Mutating a minibinder against NAD(P)H-dependent oxidoreductase subunit E

The target is NAD(P)H-dependent oxidoreductase subunit E, or possibly one domain of it, and the binder is an 80-residue miniprotein with three helices.

Target sequence: MTPERERRGAQLVAKYPNAQSALIPFLQACQEEDGYVSGDAIRDAAELTGITPAEVESIASFYSLLFKEPVGKHVIQVCRTLSCMLRGADELRDHARMRLGLANGETSADGRFTYEEVECLAACDRAPCLQHNLEFHYDVTPEDFDRQLERWRAEEPAVTMPAE

Starting binder: GKPLSLYQLIKLHNKLMQARHEFEQNGPPAVLNPPILEYFREMVDEAPDSPEMRRIKRKVRELIEELIRMVEEYEHRHHH

Structure prediction before any mutation:
Amino acid sequence: MTPERERRGAQLVAKYPNAQSALIPFLQACQEEDGYVSGDAIRDAAELTGITPAEVESIASFYSLLFKEPVGKHVIQVCRTLSCMLRGADELRDHARMRLGLANGETSADGRFTYEEVECLAACDRAPCLQHNLEFHYDVTPEDFDRQLERWRAEEPAVTMPAE
Amino acid sequence: GKPLSLYQLIKLHNKLMQARHEFEQNGPPAVLNPPILEYFREMVDEAPDSPEMRRIKRKVRELIEELIRMVEEYEHRHHH
């Protein structure tokens, strides 16, 4: 562990009544330094927090999206769970990809839309379903999707970073 | 670190829902560690307060608080 990382770890641990609360922010700091979460970072985090290395790795993997760049103002998630697929979610997926011009995990060039295909845990009985910024839309036809997309496109543009 | 983005809040919510489902089937998974959930609550509170973000932040905060209560209740019952 570098001296700078050691100082940051100590500061993070001191911030909380329980050192285990420092796990995620310490790993985020390691990622900022290294560009990824390394095996050394896992071991250093385990020493710092008292969480076993195996559990640290499991937690880091489970919450890995906290370490990645995300951008869209409109996050559109369509269900791909098997029970949803049996109810026509593949038609909604194909339609959404076509209308957004995005594959799974992509963000539109203007930064307004991020599209994902996700496991749906709570709404498969109402498939085909999608979430827009955690708001469920049930029994979604391609026509329903198009009406919603027109509405979203008419809203204010995302807060922009220069695209080029 | 940086404040949570809208996308990170959404993904955190998705992961916590997944973990709650697992908890209901098999007891608390290691990823539902109460000190770490308390950190997530702090991250949520620090995220920007636009109108849309406020709705999302509320959903995530409520789920975190529910999960903390569930784990603490489970640990209390199984401490005997």
């Amino acid at each position: 562990m570098t001296p700078e990382r050691e100082r940051r770890g100590a500061q993070l641990v001191a911030k909380y009544p329980n050192a285990q609360s420092a796990l995620i922010p310490f790993l985020q700091a390691c990622q900022e330094e290294d560009g990824y979460v390394s095996g050394d970072a896992i071991r250093d985090a385990a020493e710092l927090t008292g969480i076993t290395p195996a559990e640290v790795e499991s937690i880091a993997s489970f919450y890995s999206l906290l370490f990645k760049e995300p951008v869209g103002k409109h996050v559109i998630q369509v269900c791909r769970t098997l029970s949803c697929m049996l109810r026509g979610a593949d038609e909604l997926r194909d339609h959404a990809r076509m209308r957004l011009g995005l594959a799974n995990g992509e963000t539109s060039a203007d930064g307004r839309f991020t599209y994902e295909e996700v496991e749906c845990l709570a709404a498969c009985d109402r498939a085909p379903c999608l979430q827009h910024n955690l708001e469920f839309h049930y029994d979604v036809t391609p026509e329903d999707f198009d009406r919603q997309l027109e509405r979203w496109r008419a809203e204010e543009p995302a807060v922009t970073m220069p695209a080029e | 670190g940086k404040p949570l983005s809208l996308y990170q809040l959404i993904k955190l919510h998705n992961k916590l829902m997944q973990a709650r489902h697992e908890f209901e089937q098999n007891g608390p998974p290691a990823v539902l560690n109460p000190p770490i959930l308390e950190y997530f609550r702090e991250m949520v509170d620090e995220a920007p307060d636009s109108p849309e973000m406020r709705r999302i932040k509320r959903k995530v905060r409520e789920l975190i608080e529910e999960l903390i209560r569930m784990v603490e209740e489970y640990e209390h019952r199984h401490h005997h």

The site on the target spans a hydrophobic helical surface, formed by Ile24, Ile59, Phe62, Tyr63, Leu65 and Leu66, and neighboring strands and loops bearing Val75, Glu116, Asn133 and Leu134. The binder's first helix crosses both regions, its second meets the area around target Ile24, and its third lies by target Asn133. All structures and binding effects here are computed, with no experimental measurement behind them. Each mutant is built on and compared with the template, the best design so far.

1. When Glu52Asp + Arg55Lys is introduced into the template, predicted binding holds steady. Both original residues, on helix 3, hydrogen bond to target Asn133, whereas their shorter replacements keep the charges but find no stable partner, and the pose shifts. Those bonds appear dispensable, but with nothing gained, the starting design remains the template.

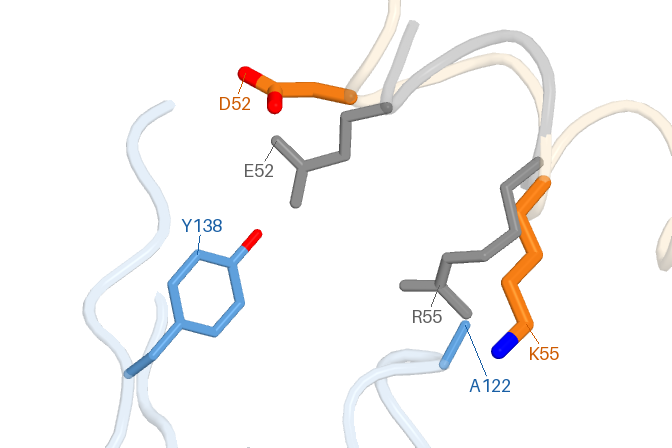
Glu52Asp + Arg55Lys with target Ala122 and Tyr138, the old binder overlaid on the new pose; old side chains are gray, new ones orange and target residues blue. Each close-up shows one of several predicted models, with close polar atoms joined by dashes; only those that persist from model to model count as bonds in the text.

2. For the Pro35Arg + Tyr39Phe mutant, computed affinity declines. On helix 2, Arg35 keeps the proline's contacts with target Asn18, Gln20 and Ser21. Phe39 still rests against target Tyr16, Ile24 and Pro25, but lacks the hydroxyl that bonded to Gln28. That loss is a plausible cause, though the two mutations cannot be separated here.

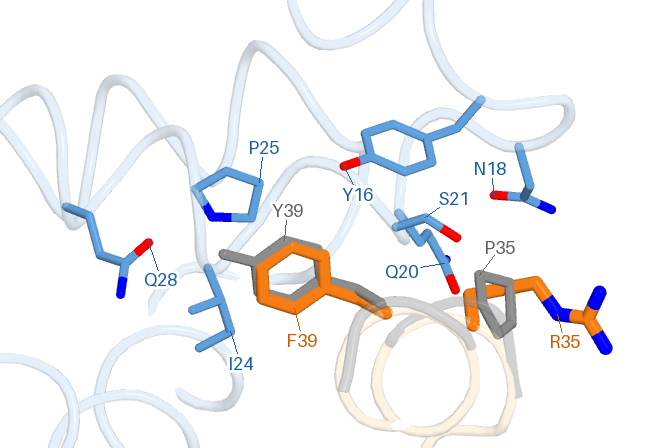
Pro35Arg + Tyr39Phe with target Tyr16, Asn18, Gln20, Ser21, Ile24, Pro25 and Gln28.

3. When you put Lys15Pro into the binder, predicted affinity holds. The lysine, on helix 1, lies against target Phe62 and Tyr63, while proline reaches only Phe62. Proline usually strains a helix, and a few contacts elsewhere disappear too, so the contacts do not explain this tolerance. The mutation is not kept.

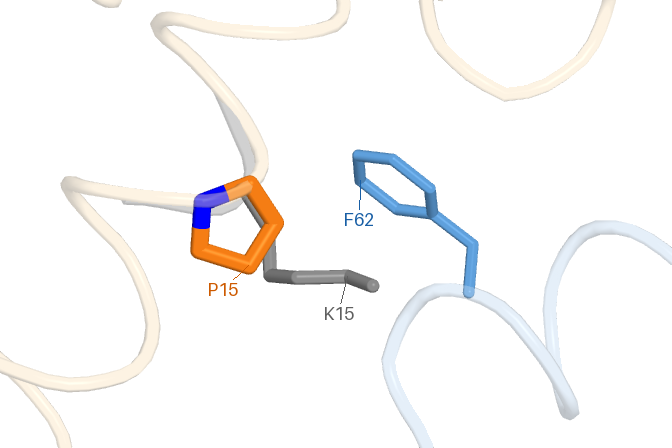
Lys15Pro beside target Phe62, with the old binder superposed on the new pose.

4. After His13Phe + Phe40Trp, the binder is predicted to bind more tightly. On helix 1, His13 leans on target Leu134, whereas Phe13 only grazes Leu121. On helix 2, Trp40 meets the same target residues as the phenylalanine: Ile24, Tyr63 and Leu66. The larger indole may fill this hydrophobic patch better, although neither mutation is tested alone. Both are carried into the new template.

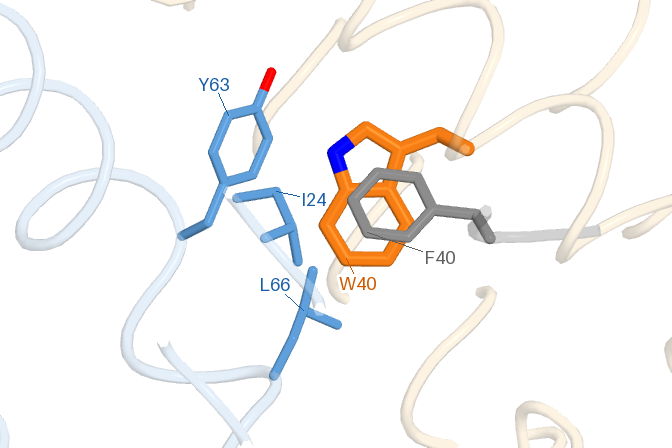
Phe40Trp with target Ile24, Tyr63 and Leu66.

5. When Ile10Met + Val31Ile is introduced, modelled binding declines. Binder Ile10, which in this template just brushes target Gln77 and Gln131, gives way to a methionine that reaches Asn133 and Leu134. In the loop after helix 1, Ile31 keeps the valine's backbone hydrogen bond to target Tyr63 but loses its packing against that residue. The extra carbon may fit poorly there, though either mutation could be responsible.

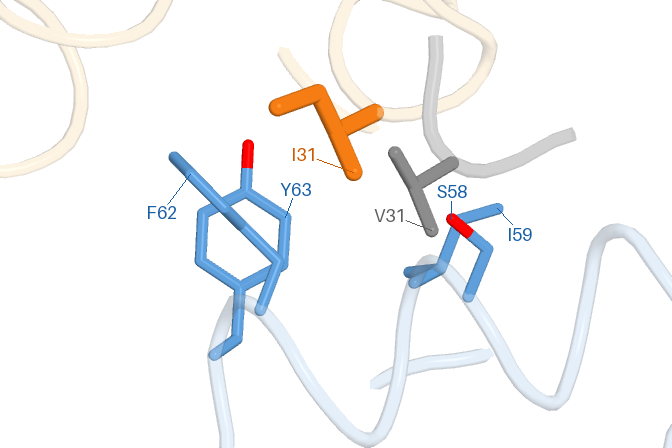
Val31Ile with target Ser58, Ile59, Phe62 and Tyr63.

6. For the Leu12Asp mutant, predicted affinity drops sharply. The leucine, on helix 1, nestles against target Tyr63 and Leu66. Aspartate instead hydrogen bonds to target Ser64, the pose shifts, and binder Gln8 loses its hold on target Leu66. A carboxylate is costly to strip of water, and the new bonds probably cannot repay the lost hydrophobic packing.

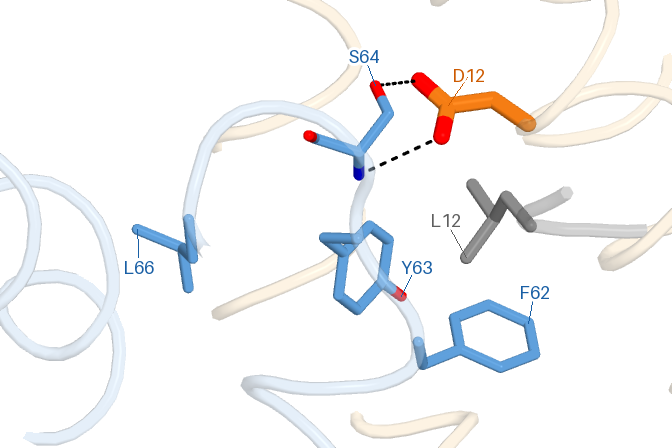
Leu12Asp with target Phe62, Tyr63, Ser64 and Leu66.

7. When you put Trp40Tyr into the binder, computed affinity falls. Tyrosine touches the same target residues, Ile24, Tyr63 and Leu66, while binder Val31 loses its packing against target Tyr63. A smaller ring with a polar hydroxyl presumably covers this greasy surface less well, which supports a real contribution from the tryptophan.

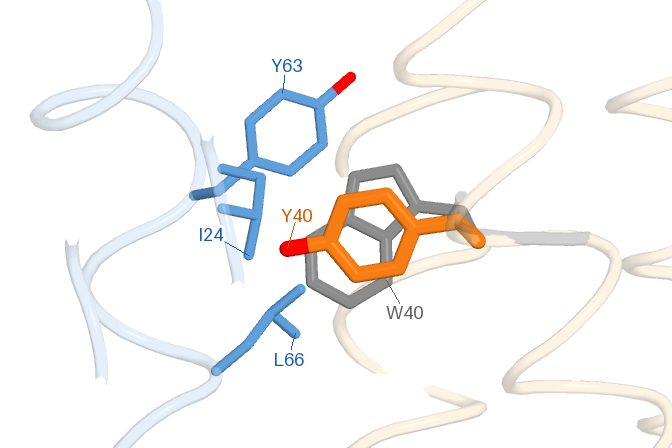
Trp40Tyr with target Ile24, Tyr63 and Leu66, the old binder overlaid on the new pose.

8. After Arg55Glu, the binder is expected to bind as before. In this template the arginine only skims target Leu121, Ala122 and Ala123, and glutamate makes no lasting contact. Indifference to a charge reversal suggests that this helix 3 position contributes little. The template is unchanged.

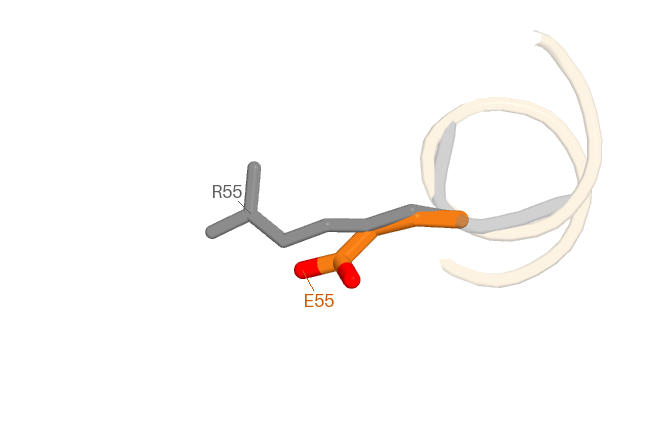
Arg55Glu, with the old binder superposed on the new pose and no target residue near enough to draw.

9. When Leu6Asn is introduced, predicted binding stays about level. Near the start of helix 1, the leucine lightly touches target Gln131 and Asn133, while asparagine settles against Leu134. Binder Gln8 also loses its packing with target Leu66. Position 6 seems peripheral enough to accept a polar side chain, and the template keeps its leucine.

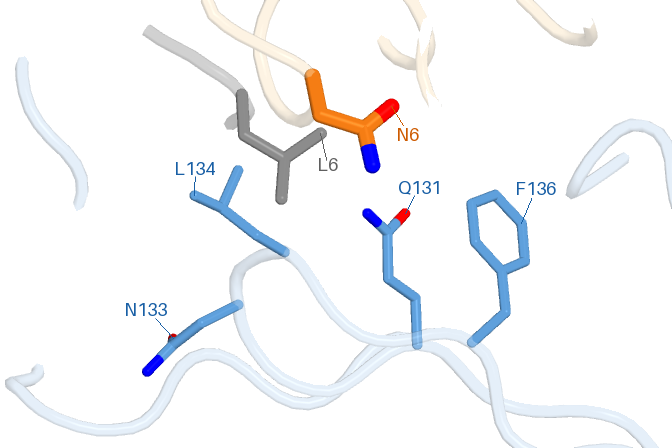
Leu6Asn with target Gln131, Asn133, Leu134 and Phe136.

10. For the Arg55Gln mutant, modelled affinity holds steady. Glutamine gives up the arginine's glancing contact with the target around Ala122, while binder Lys11 picks up target Leu66. Positive, negative and neutral side chains all seem to serve about equally at position 55, so the arginine stays.

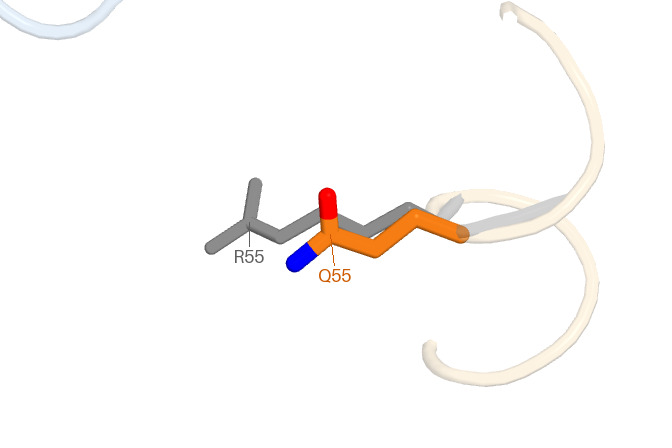
Arg55Gln, with the old binder overlaid on the new pose and no target residue within drawing range.

11. When you put Tyr39Val into the binder, predicted affinity falls. The template's tyrosine spreads across target Tyr16, Ser21, Ile24 and Pro25, and valine no longer reaches Ile24. A hydrogen bond gained between binder Glu42 and target Tyr16 does not make up the difference. A short, branched side chain is probably a poor substitute for the broad ring.

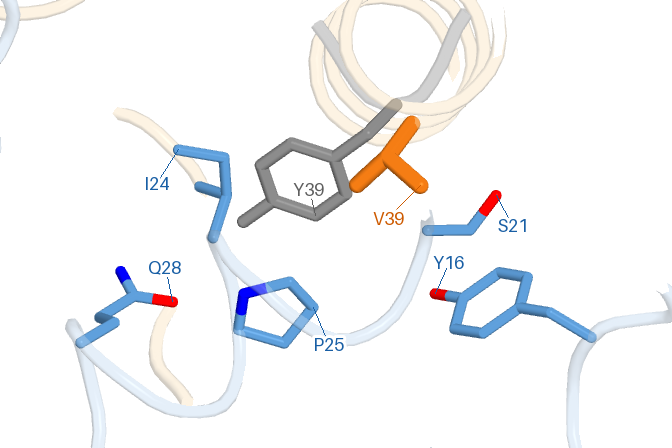
Tyr39Val with target Tyr16, Ser21, Ile24, Pro25 and Gln28.

12. After Lys15Trp, the binder is predicted to bind far more loosely. In this template the lysine lies along target Phe62 and hydrogen bonds to its backbone. Tryptophan loses that bond but touches more of the target, adding Tyr63, Leu65 and Leu66, while binder Val31 loses its packing against target Tyr63. Since proline is tolerated in the earlier template, disruptive bulk is a likelier cause than the missing amine.

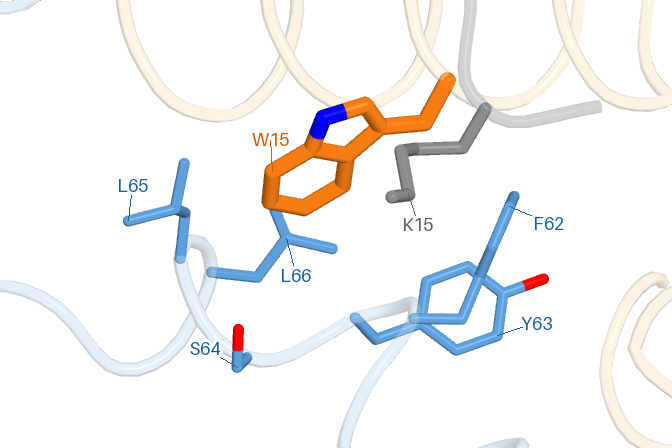
Lys15Trp with target Phe62, Tyr63, Ser64, Leu65 and Leu66.

13. When Lys15Phe + Pro35Ile is introduced, computed binding declines steeply. Phe15 trades the hydrogen bond to target Phe62 for contact with Leu65 and Leu66. Ile35 loses the proline's contact with target Asn18 and its backbone hydrogen bond to Ser21. The result fits the idea that aromatic bulk is unwelcome at position 15, but either mutation may contribute.

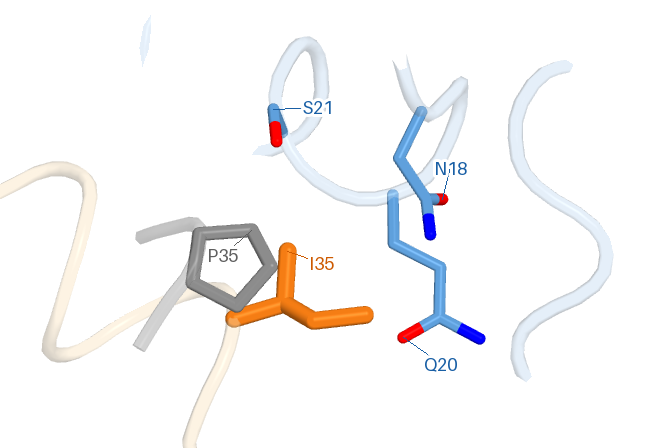
Pro35Ile with target Asn18, Gln20 and Ser21.

14. For the Leu12Gln + Tyr39Trp mutant, predicted affinity is much lower. Gln12 keeps target Tyr63 but lets go of Leu66. Trp39 gains a hydrogen bond to target Tyr16 and loses Ser21, and the binder shifts. As with Leu12Asp, a polar residue at position 12 coincides with binder Gln8 detaching from target Leu66, although the larger ring at 39 may share the blame.

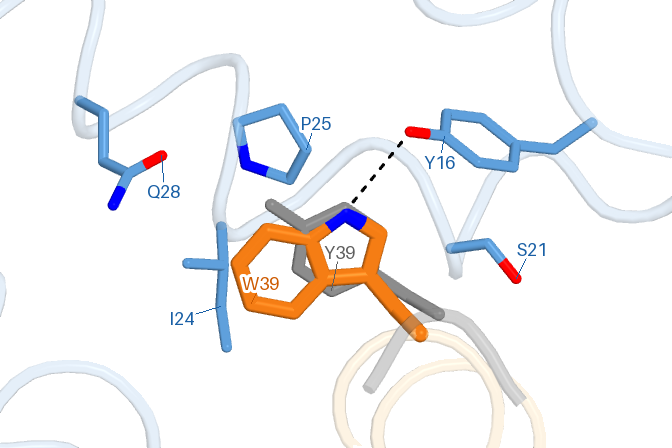
Tyr39Trp with target Tyr16, Ser21, Ile24, Pro25 and Gln28.

15. When you put Tyr39Ile into the binder, modelled affinity falls. Isoleucine retains target Tyr16, Ile24 and Pro25 but misses Ser21. Valine keeps that serine contact and also does worse, so no single lost contact explains both. The tyrosine's overall shape, perhaps with its hydroxyl, seems to matter more than hydrophobicity alone.

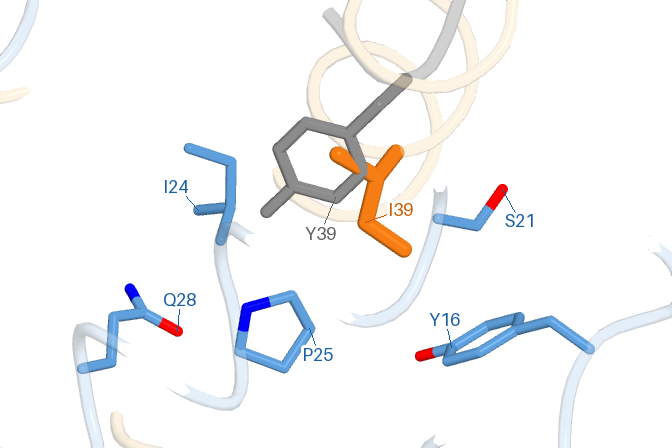
Tyr39Ile with target Tyr16, Ser21, Ile24, Pro25 and Gln28.

16. After Lys11Ile, the binder is expected to bind more tightly. The lysine, on helix 1, touches target Leu65 and forms a salt bridge with Glu116. Isoleucine gives up the bridge and tucks among target Leu65, Leu66, Val71 and Val75. The pose shifts: binder Tyr7 leaves target Val75 and Glu116 for Lys73, while binder Lys2 and Phe13 reach target Glu69 and Leu134, respectively. Burying this hydrophobic cluster probably outweighs the lost ion pair, especially as binder Lys15 now pairs with target Glu116. The mutation is kept.

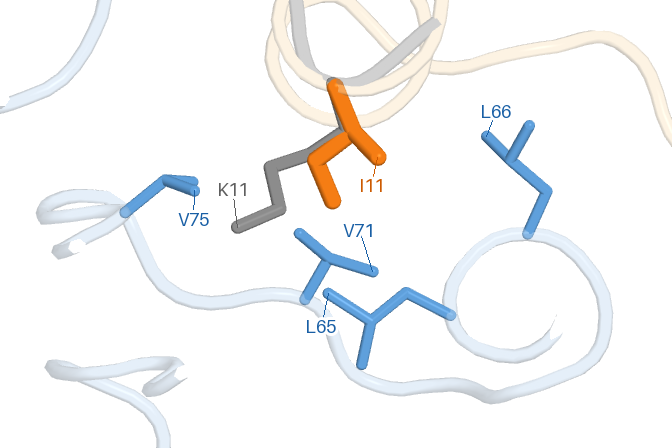
Lys11Ile with target Leu65, Leu66, Val71 and Val75, the old binder superposed on the new pose.

The best design overall is Lys11Ile + His13Phe + Phe40Trp. It is predicted to bind far better than the starting binder, and its interface is modelled with confidence.

Final binder: GKPLSLYQLIILFNKLMQARHEFEQNGPPAVLNPPILEYWREMVDEAPDSPEMRRIKRKVRELIEELIRMVEEYEHRHHH

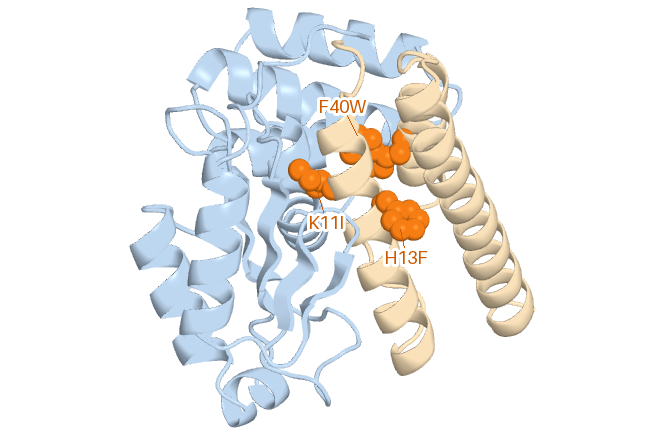
The final complex, with the target pale blue, the binder pale orange and the side chains that differ from the start as orange spheres.

The predictions favor a binder that fits nonpolar side chains around target Tyr63 and Leu66: isoleucine at binder position 11, leucine at 12 and tryptophan at 40. They also favor tyrosine at 39, lying across target Tyr16, Ile24 and Pro25 and, in the final model, hydrogen bonding to Gln28. Binder Lys15 suits its place between target Phe62 and Glu116. Binder Val31 and Pro35, which combine packing with backbone hydrogen bonds, look worth keeping, as does Phe13, though all three are tested only in paired mutations.

The changes to avoid in the binder are a charged or probably any polar residue at 12, aromatic bulk at 15, branched aliphatic residues at 39 and tyrosine at 40. Positions 6, 52 and 55 appear permissive but offer no predicted gain among the mutations tried. On this surface, the predictions favor well-fitted hydrophobic packing over simply adding contacts or hydrogen bonds.